Side-chain replacements in a nanobody designed against a MuT/NUDIX protein

The target is a MuT/NUDIX protein, or possibly one domain of it: MLKIRKRRRSTAIIETPRGILVVAGRRGLYVLPGGGTNKGESITQAIVRELKEETGLIVTGARFLFEHAGHVQRAYSGIYFKDYHTVYLIKASGIARPLNEVKYINYYSPDSEIKLSRTTKEIIDRFYEFKRTII

The starting nanobody, numbered sequentially along its chain, is: QVQLVESGGGLVQAGGSLRLSCAASGITSRINFMGWYRQAPGKERELVAGIQSYADGTYYADSVKGRFTISRDNAKNTVYLQMNSLKPEDTAVYYCAATIFTYDFADYWGQGTQVTVSS

All structures here are predicted, and each effect on binding is computed from the modelled interface rather than measured.

The first trial is p.Asp107Thr, in the binder's CDR3, where the aspartate forms a salt bridge with target Lys91. With this replacement, the modelled complex seems more loosely bound. Thr107 makes no lasting contact and the nanobody shifts, losing the hydrogen bond from its framework Tyr37 to target Ser93, while its Tyr54 reaches target Glu41. A short, neutral side chain probably cannot hold the lysine as a carboxylate does. The starting design remains the parent sequence, the best so far and the basis for the next trial.

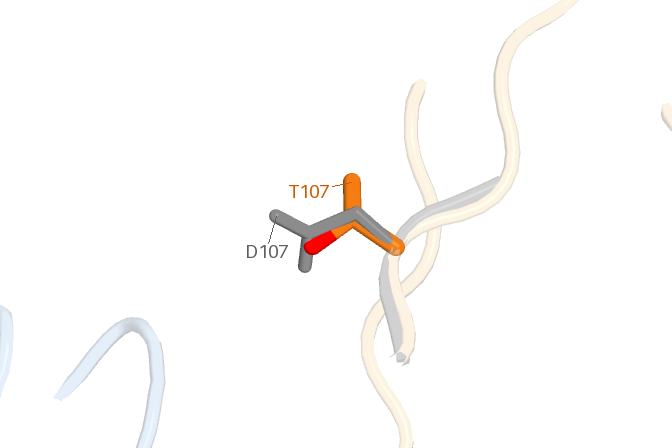
Close-up of p.Asp107Thr with the old binder laid onto the new pose, the old side chain gray and the new one orange; target residues, blue elsewhere, are too distant to be drawn. The close-ups each come from a single predicted structure, whose polar contacts are dashed; the text counts only contacts that most of the models share.

Trial 2, p.Thr99Glu, alters another CDR3 residue that rests against target Lys91. The binder is now predicted to bind the target far less readily. No reliable bound arrangement emerges, so there are no new contacts to inspect. Although an acid might seem a natural partner for lysine, this site may lack room for a longer, charged side chain. Thr99 stays.

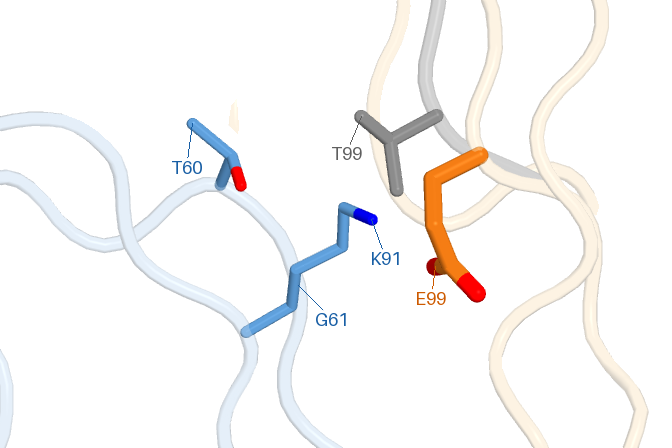
Close-up of p.Thr99Glu with target Thr60, Gly61 and Lys91.

In trial 3, p.Tyr59Ile replaces a CDR2 tyrosine that lies against Ile58, on a strand of the target. On this prediction, the replacement would make binding much weaker. The nanobody cannot be placed with confidence, which leaves the cause unclear, but offering one hydrophobic side chain to another is apparently not enough. Tyr59 is retained.

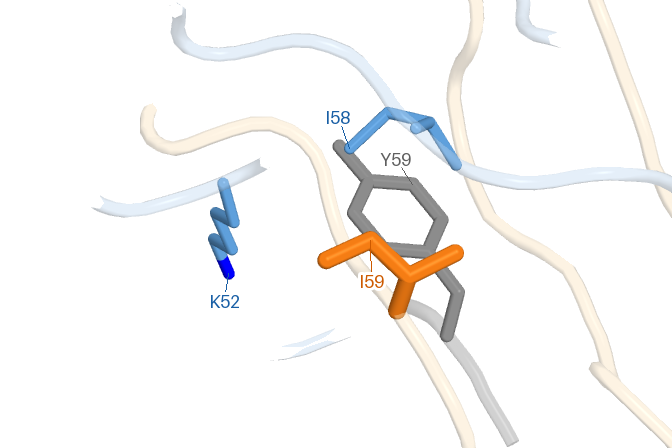
Close-up of p.Tyr59Ile with target Lys52 and Ile58.

Trial 4 is p.Phe105Asp. This CDR3 phenylalanine covers a patch spanning two target strands, with Gly61 and Ala62 on one and Leu89, Ile90 and Lys91 on the other. The variant is expected to bind far less avidly than the parent sequence. Its position on the target is uncertain. Aspartate probably fails to cover this largely nonpolar patch, and burying its charge would mean giving up favorable interactions with water. It is not adopted.

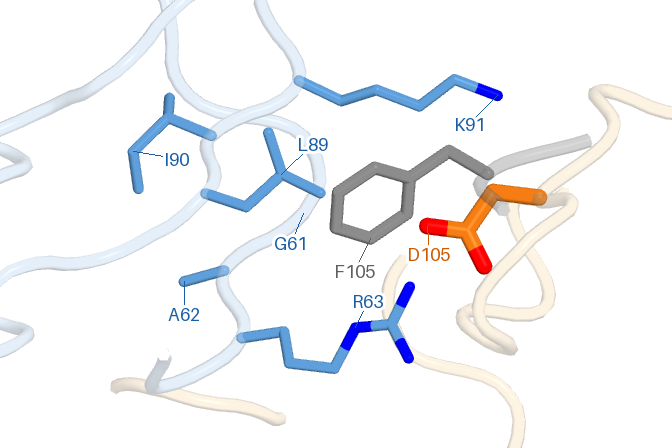
Close-up of p.Phe105Asp with target Gly61 to Arg63 and Leu89 to Lys91.

Trial 5, p.Phe101Leu, changes the CDR3 residue that leans on target Arg63. With leucine, the predicted complex seems about as tightly bound as before. Leu101 meets the same arginine, and the backbone of binder Tyr103 gains a hydrogen bond to it. A nonpolar side chain appears sufficient here, with or without a ring. As there is no clear gain, Phe101 stays.

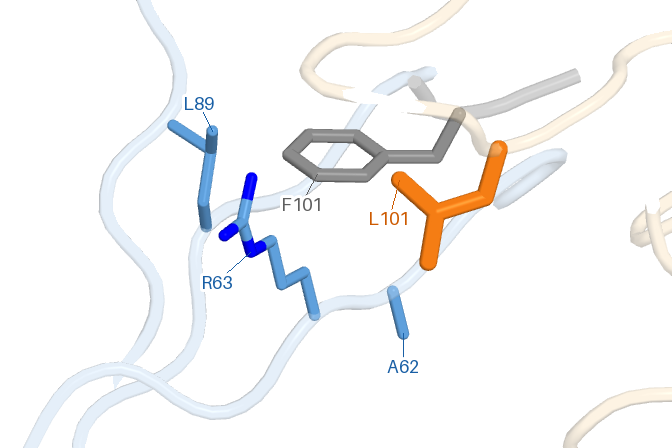
Close-up of p.Phe101Leu with target Ala62, Arg63 and Leu89.

Trial 6, p.Phe105Val, returns to the ring that bridges the target's Gly61 and Leu89 strands. In the model, the binder now engages the target much less readily. Again no dependable placement is found. Valine is nonpolar, but it is short and branches next to the backbone, so it may not reach across the patch. The parent sequence is unchanged.

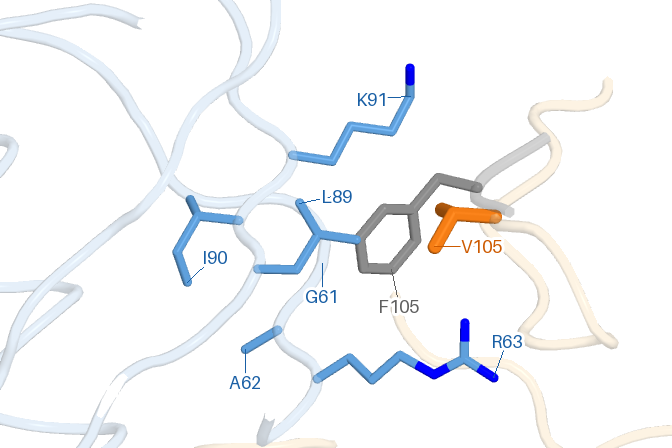
Close-up of p.Phe105Val with target Gly61 to Arg63 and Leu89 to Lys91.

In trial 7, p.Thr99Ser removes a methyl group from the binder threonine that touches target Lys91. The prediction is that this would make binding weaker. Ser99 only grazes target Thr60 and Lys91, and small gains by neighboring binder residues do not compensate. The methyl group probably helps fill a space that serine leaves open. Threonine is kept.

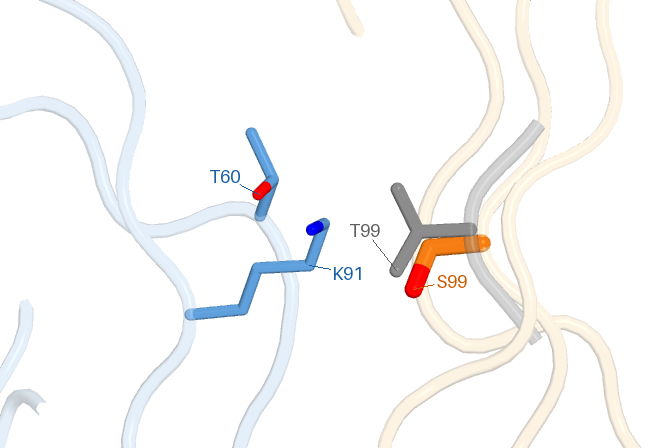
Close-up of p.Thr99Ser with target Thr60 and Lys91.

Trial 8 is p.Phe105Trp, at the binder position lying over target Gly61, Ala62 and Leu89 to Lys91. This variant should, by prediction, bind more avidly than the parent sequence. Trp105 covers much the same patch and extends to Arg63, while contact with Leu89 passes, in this model, to binder Phe101. Glycine and alanine leave the strand's surface open, and the broad indole ring plausibly covers it well. The variant becomes the parent sequence.

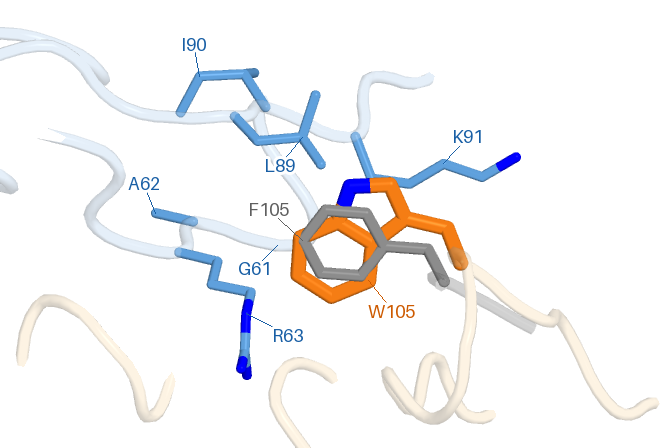
Close-up of p.Phe105Trp with target Gly61 to Arg63 and Leu89 to Lys91.

Trial 9, p.Tyr54His, moves to CDR2. The tyrosine touches Val48 on a target helix and the strand from Val59 to Ala62. It also forms hydrogen bonds to the Val59 backbone and, through its own backbone, to target Thr44. With histidine, the computed complex seems more tightly bound. His54 preserves these hydrogen bonds and the strand contacts but no longer reaches Val48. A more compact ring may sit more comfortably between helix and strand. His54 joins Trp105 in the parent sequence.

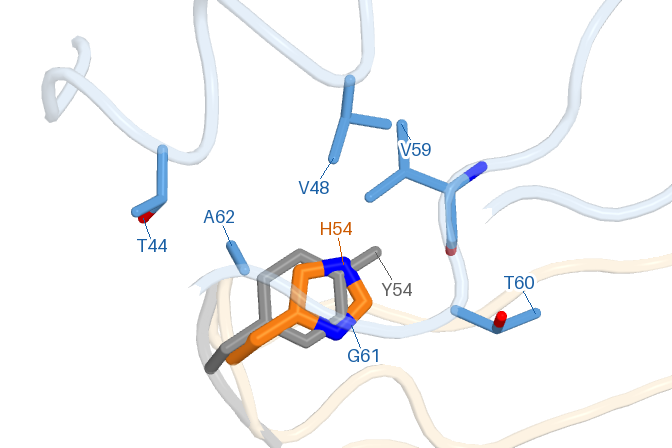
Close-up of p.Tyr54His with target Thr44, Val48 and Val59 to Ala62.

In trial 10, p.His54Trp replaces that histidine, which lies along the target strand and is hydrogen-bonded to Thr44 and the Val59 backbone. The binder is now expected to bind less readily. Trp54 reaches Ile47 and Val48 on the target helix, but loses the hydrogen bonds and the contact with Thr60. The fused rings seem too bulky to sit as histidine does, so His54 remains.

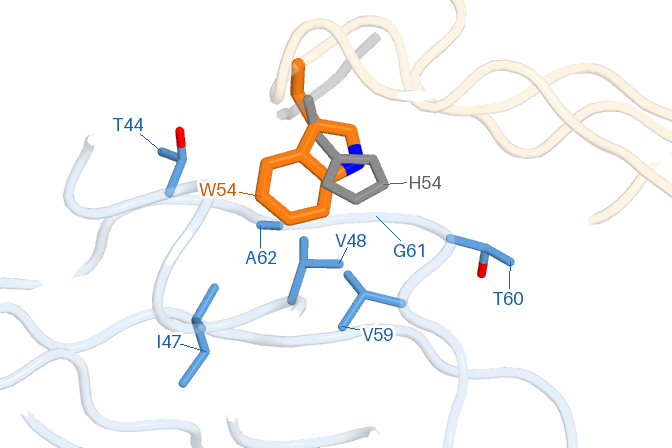
Close-up of p.His54Trp with target Thr44, Ile47, Val48 and Val59 to Ala62.

Trial 11 is p.Tyr59Met, at the CDR2 residue resting on target Ile58. On this prediction, methionine would make binding much weaker. The nanobody adopts a different pose, in which Met59 meets target Phe64 instead. The flexible chain may be poor at holding this edge of the binder in place, although the contacts cannot establish that as the cause. The replacement is dropped.

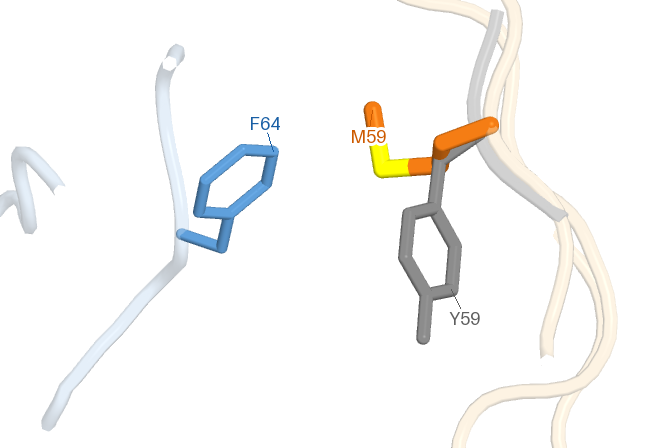
Close-up of p.Tyr59Met with target Phe64, the old binder laid onto the new pose.

Trial 12, p.Tyr59Thr, again replaces the tyrosine beside target Ile58. The variant is predicted to bind about as avidly as the parent sequence. Thr59 still touches Ile58, although the binder's framework Leu47 no longer does. A ring is therefore not essential. Tyrosine and threonine share a hydroxyl that isoleucine and methionine lack, but no hydrogen bond from it is seen, and the contacts do not explain the pattern. Tyr59 stays.

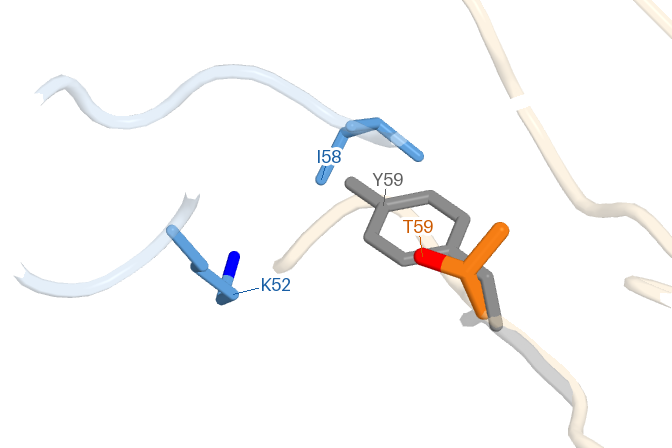
Close-up of p.Tyr59Thr with target Lys52 and Ile58.

In trial 13, p.Trp105Tyr exchanges the indole that now spans target Gly61 to Arg63 and Leu89 to Lys91. With tyrosine, the modelled complex seems far more loosely bound. Tyr105 forms hydrogen bonds to the backbone of Ala62, Arg63 and Leu89, but has less nonpolar contact with the patch. Binder Asn32 and His54 also lose their hydrogen bonds to the backbone of target Ala62 and Val59. Satisfying the hydroxyl probably disturbs the surrounding fit, so new hydrogen bonds need not mean a net gain. Trp105 is retained.

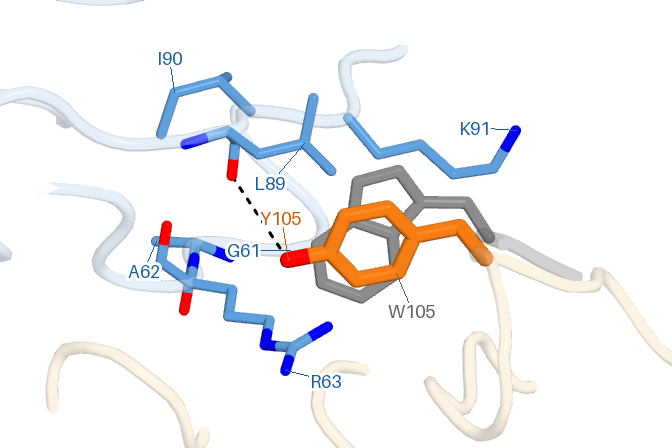
Close-up of p.Trp105Tyr with target Gly61 to Arg63 and Leu89 to Lys91.

Trial 14, p.Trp105Glu, puts an acid in place of the ring covering those same target strands, including Arg63 and Lys91. The binder is now predicted to bind far less readily. Glu105 merely brushes Lys91, binder Phe101 moves onto target Gly61 and Ala62, and binder His54 loses its bond to the Val59 backbone. As with aspartate, the nearby positive charges apparently cannot repay the loss of nonpolar cover. The parent sequence stands.

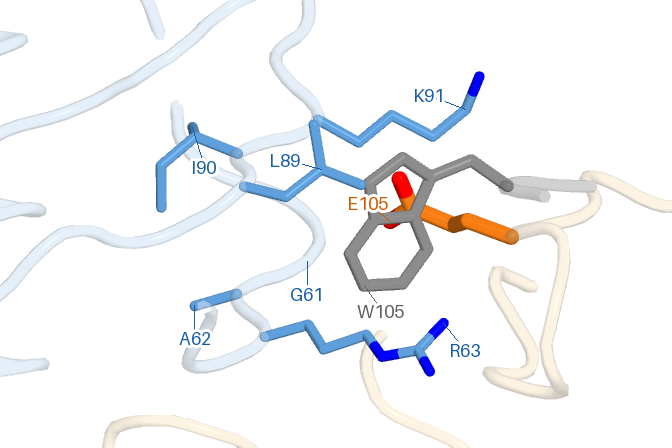
Close-up of p.Trp105Glu with target Gly61 to Arg63 and Leu89 to Lys91.

Trial 15 is p.Thr99His. In the parent sequence, this CDR3 threonine sits against target Thr60 and Lys91. By the prediction, histidine would make binding weaker. His99 keeps both contacts and adds a hydrogen bond to Thr60, so the contacts alone do not account for the loss. Together with serine and glutamate, the result suggests a space closely matched to threonine, which stays.

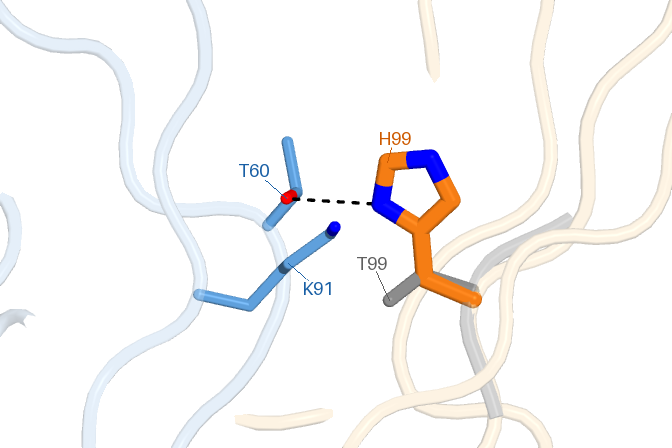
Close-up of p.Thr99His with target Thr60 and Lys91.

Trial 16 combines p.His54Phe + p.Trp105Leu + p.Asp107Glu. Beforehand, His54 lies along target Val59 to Ala62 with hydrogen bonds to Thr44 and Val59, Trp105 spans the two-strand patch, and Asp107 forms the salt bridge with Lys91. This variant is expected to bind more avidly than the parent sequence. Phe54 keeps the backbone bond to Thr44 and trades the Val59 bond for contact with Val48. Leu105 covers the same residues as tryptophan, and Glu107 rests against Lys91 without a salt bridge. Binder Thr99 gains a hydrogen bond to the target Thr60 backbone, and framework Tyr37 and Leu47 lie against target Ser93, though Tyr37 loses its hydrogen bond there. Better nonpolar fit is a plausible reason, but no single replacement can be credited. All three enter the parent sequence.

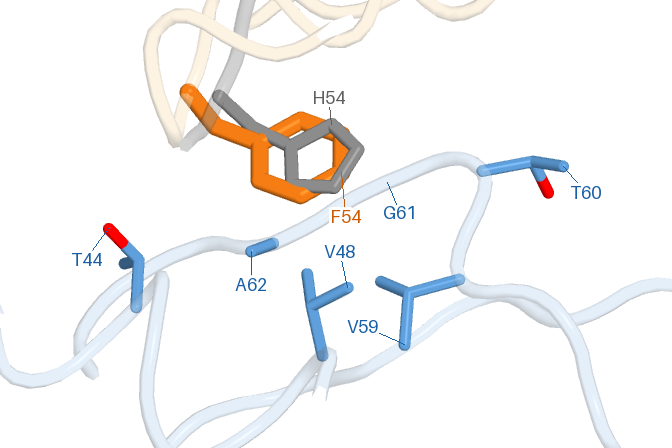
Close-up of p.His54Phe with target Thr44, Val48 and Val59 to Ala62.

Trial 17 combines p.Ala55Asn + p.Tyr103Met + p.Leu105Trp. Ala55, in CDR2, sits against Thr44 and Gln45 on a target helix, with its backbone hydrogen-bonded to Gln45. In CDR3, Tyr103 touches target Ile134 and Leu105 covers the two-strand patch. With these replacements, the predicted complex seems far more loosely bound. No trustworthy pose is obtained. Tryptophan was favorable at position 105 earlier, so crowding by Asn55 or loss of the Tyr103 ring may be responsible, but the effects cannot be separated. None is carried forward.

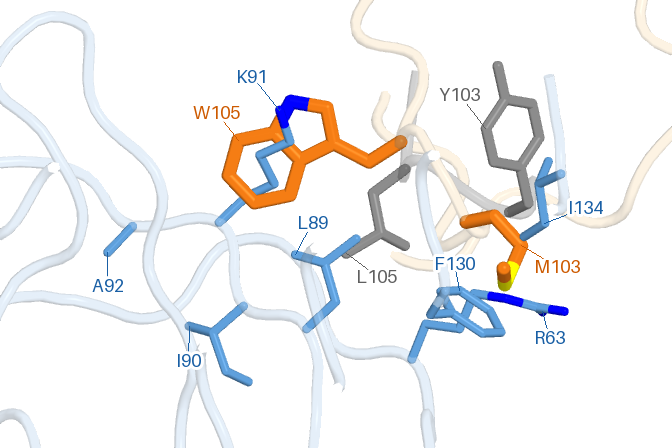
Close-up of p.Leu105Trp + p.Tyr103Met, laid onto the earlier design's pose, with target Arg63, Leu89 to Ala92, Phe130 and Ile134.

The best design overall is that of trial 16, which differs from the start by p.Tyr54Phe + p.Phe105Leu + p.Asp107Glu. Its interface is modelled with confidence, and it is predicted to bind far better than the starting nanobody.

Its sequence is: QVQLVESGGGLVQAGGSLRLSCAASGITSRINFMGWYRQAPGKERELVAGIQSFADGTYYADSVKGRFTISRDNAKNTVYLQMNSLKPEDTAVYYCAATIFTYDLAEYWGQGTQVTVSS

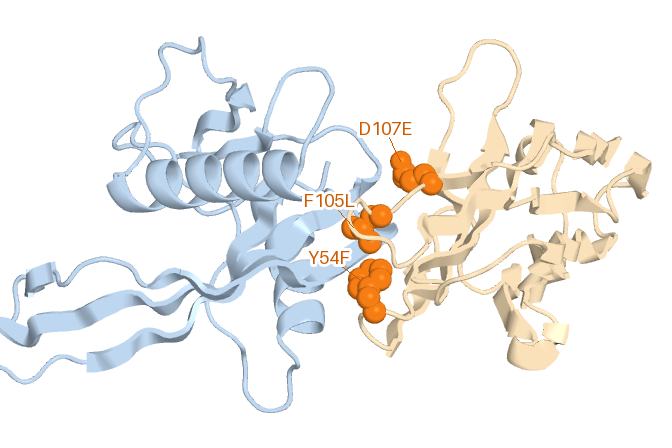
The whole final complex, with the target pale blue, the binder pale orange and the side chains that differ from the start as orange spheres.

The predictions favor a binder that covers the target's strands at Ile58 to Arg63 and Leu89 to Lys91, with binder positions 54 and 105 carrying much of the interface. Position 105 is best served by a nonpolar side chain with enough reach: tryptophan, phenylalanine or, in the final combination, leucine. Acids, valine and tyrosine are strongly disfavored there. Position 54 suits a single ring, such as histidine or the final phenylalanine, that preserves the backbone hydrogen bond to target Thr44, whereas tryptophan appears too large.

Around these positions, the models favor threonine at 99 over serine, histidine or glutamate, and an acidic residue over threonine at 107, beside target Lys91. Position 101 accepts phenylalanine or leucine against target Arg63. Position 59 accepts tyrosine or threonine against target Ile58, while isoleucine and methionine are best avoided. Ala55 and Tyr103, never varied alone, are prudent to keep, as are the hydrogen bonds from binder Asn32 and Gln52 to the backbone of target Ala62 and Val59. Throughout, the predictions reward a close fit over these strands more consistently than an added charge or an extra hydrogen bond.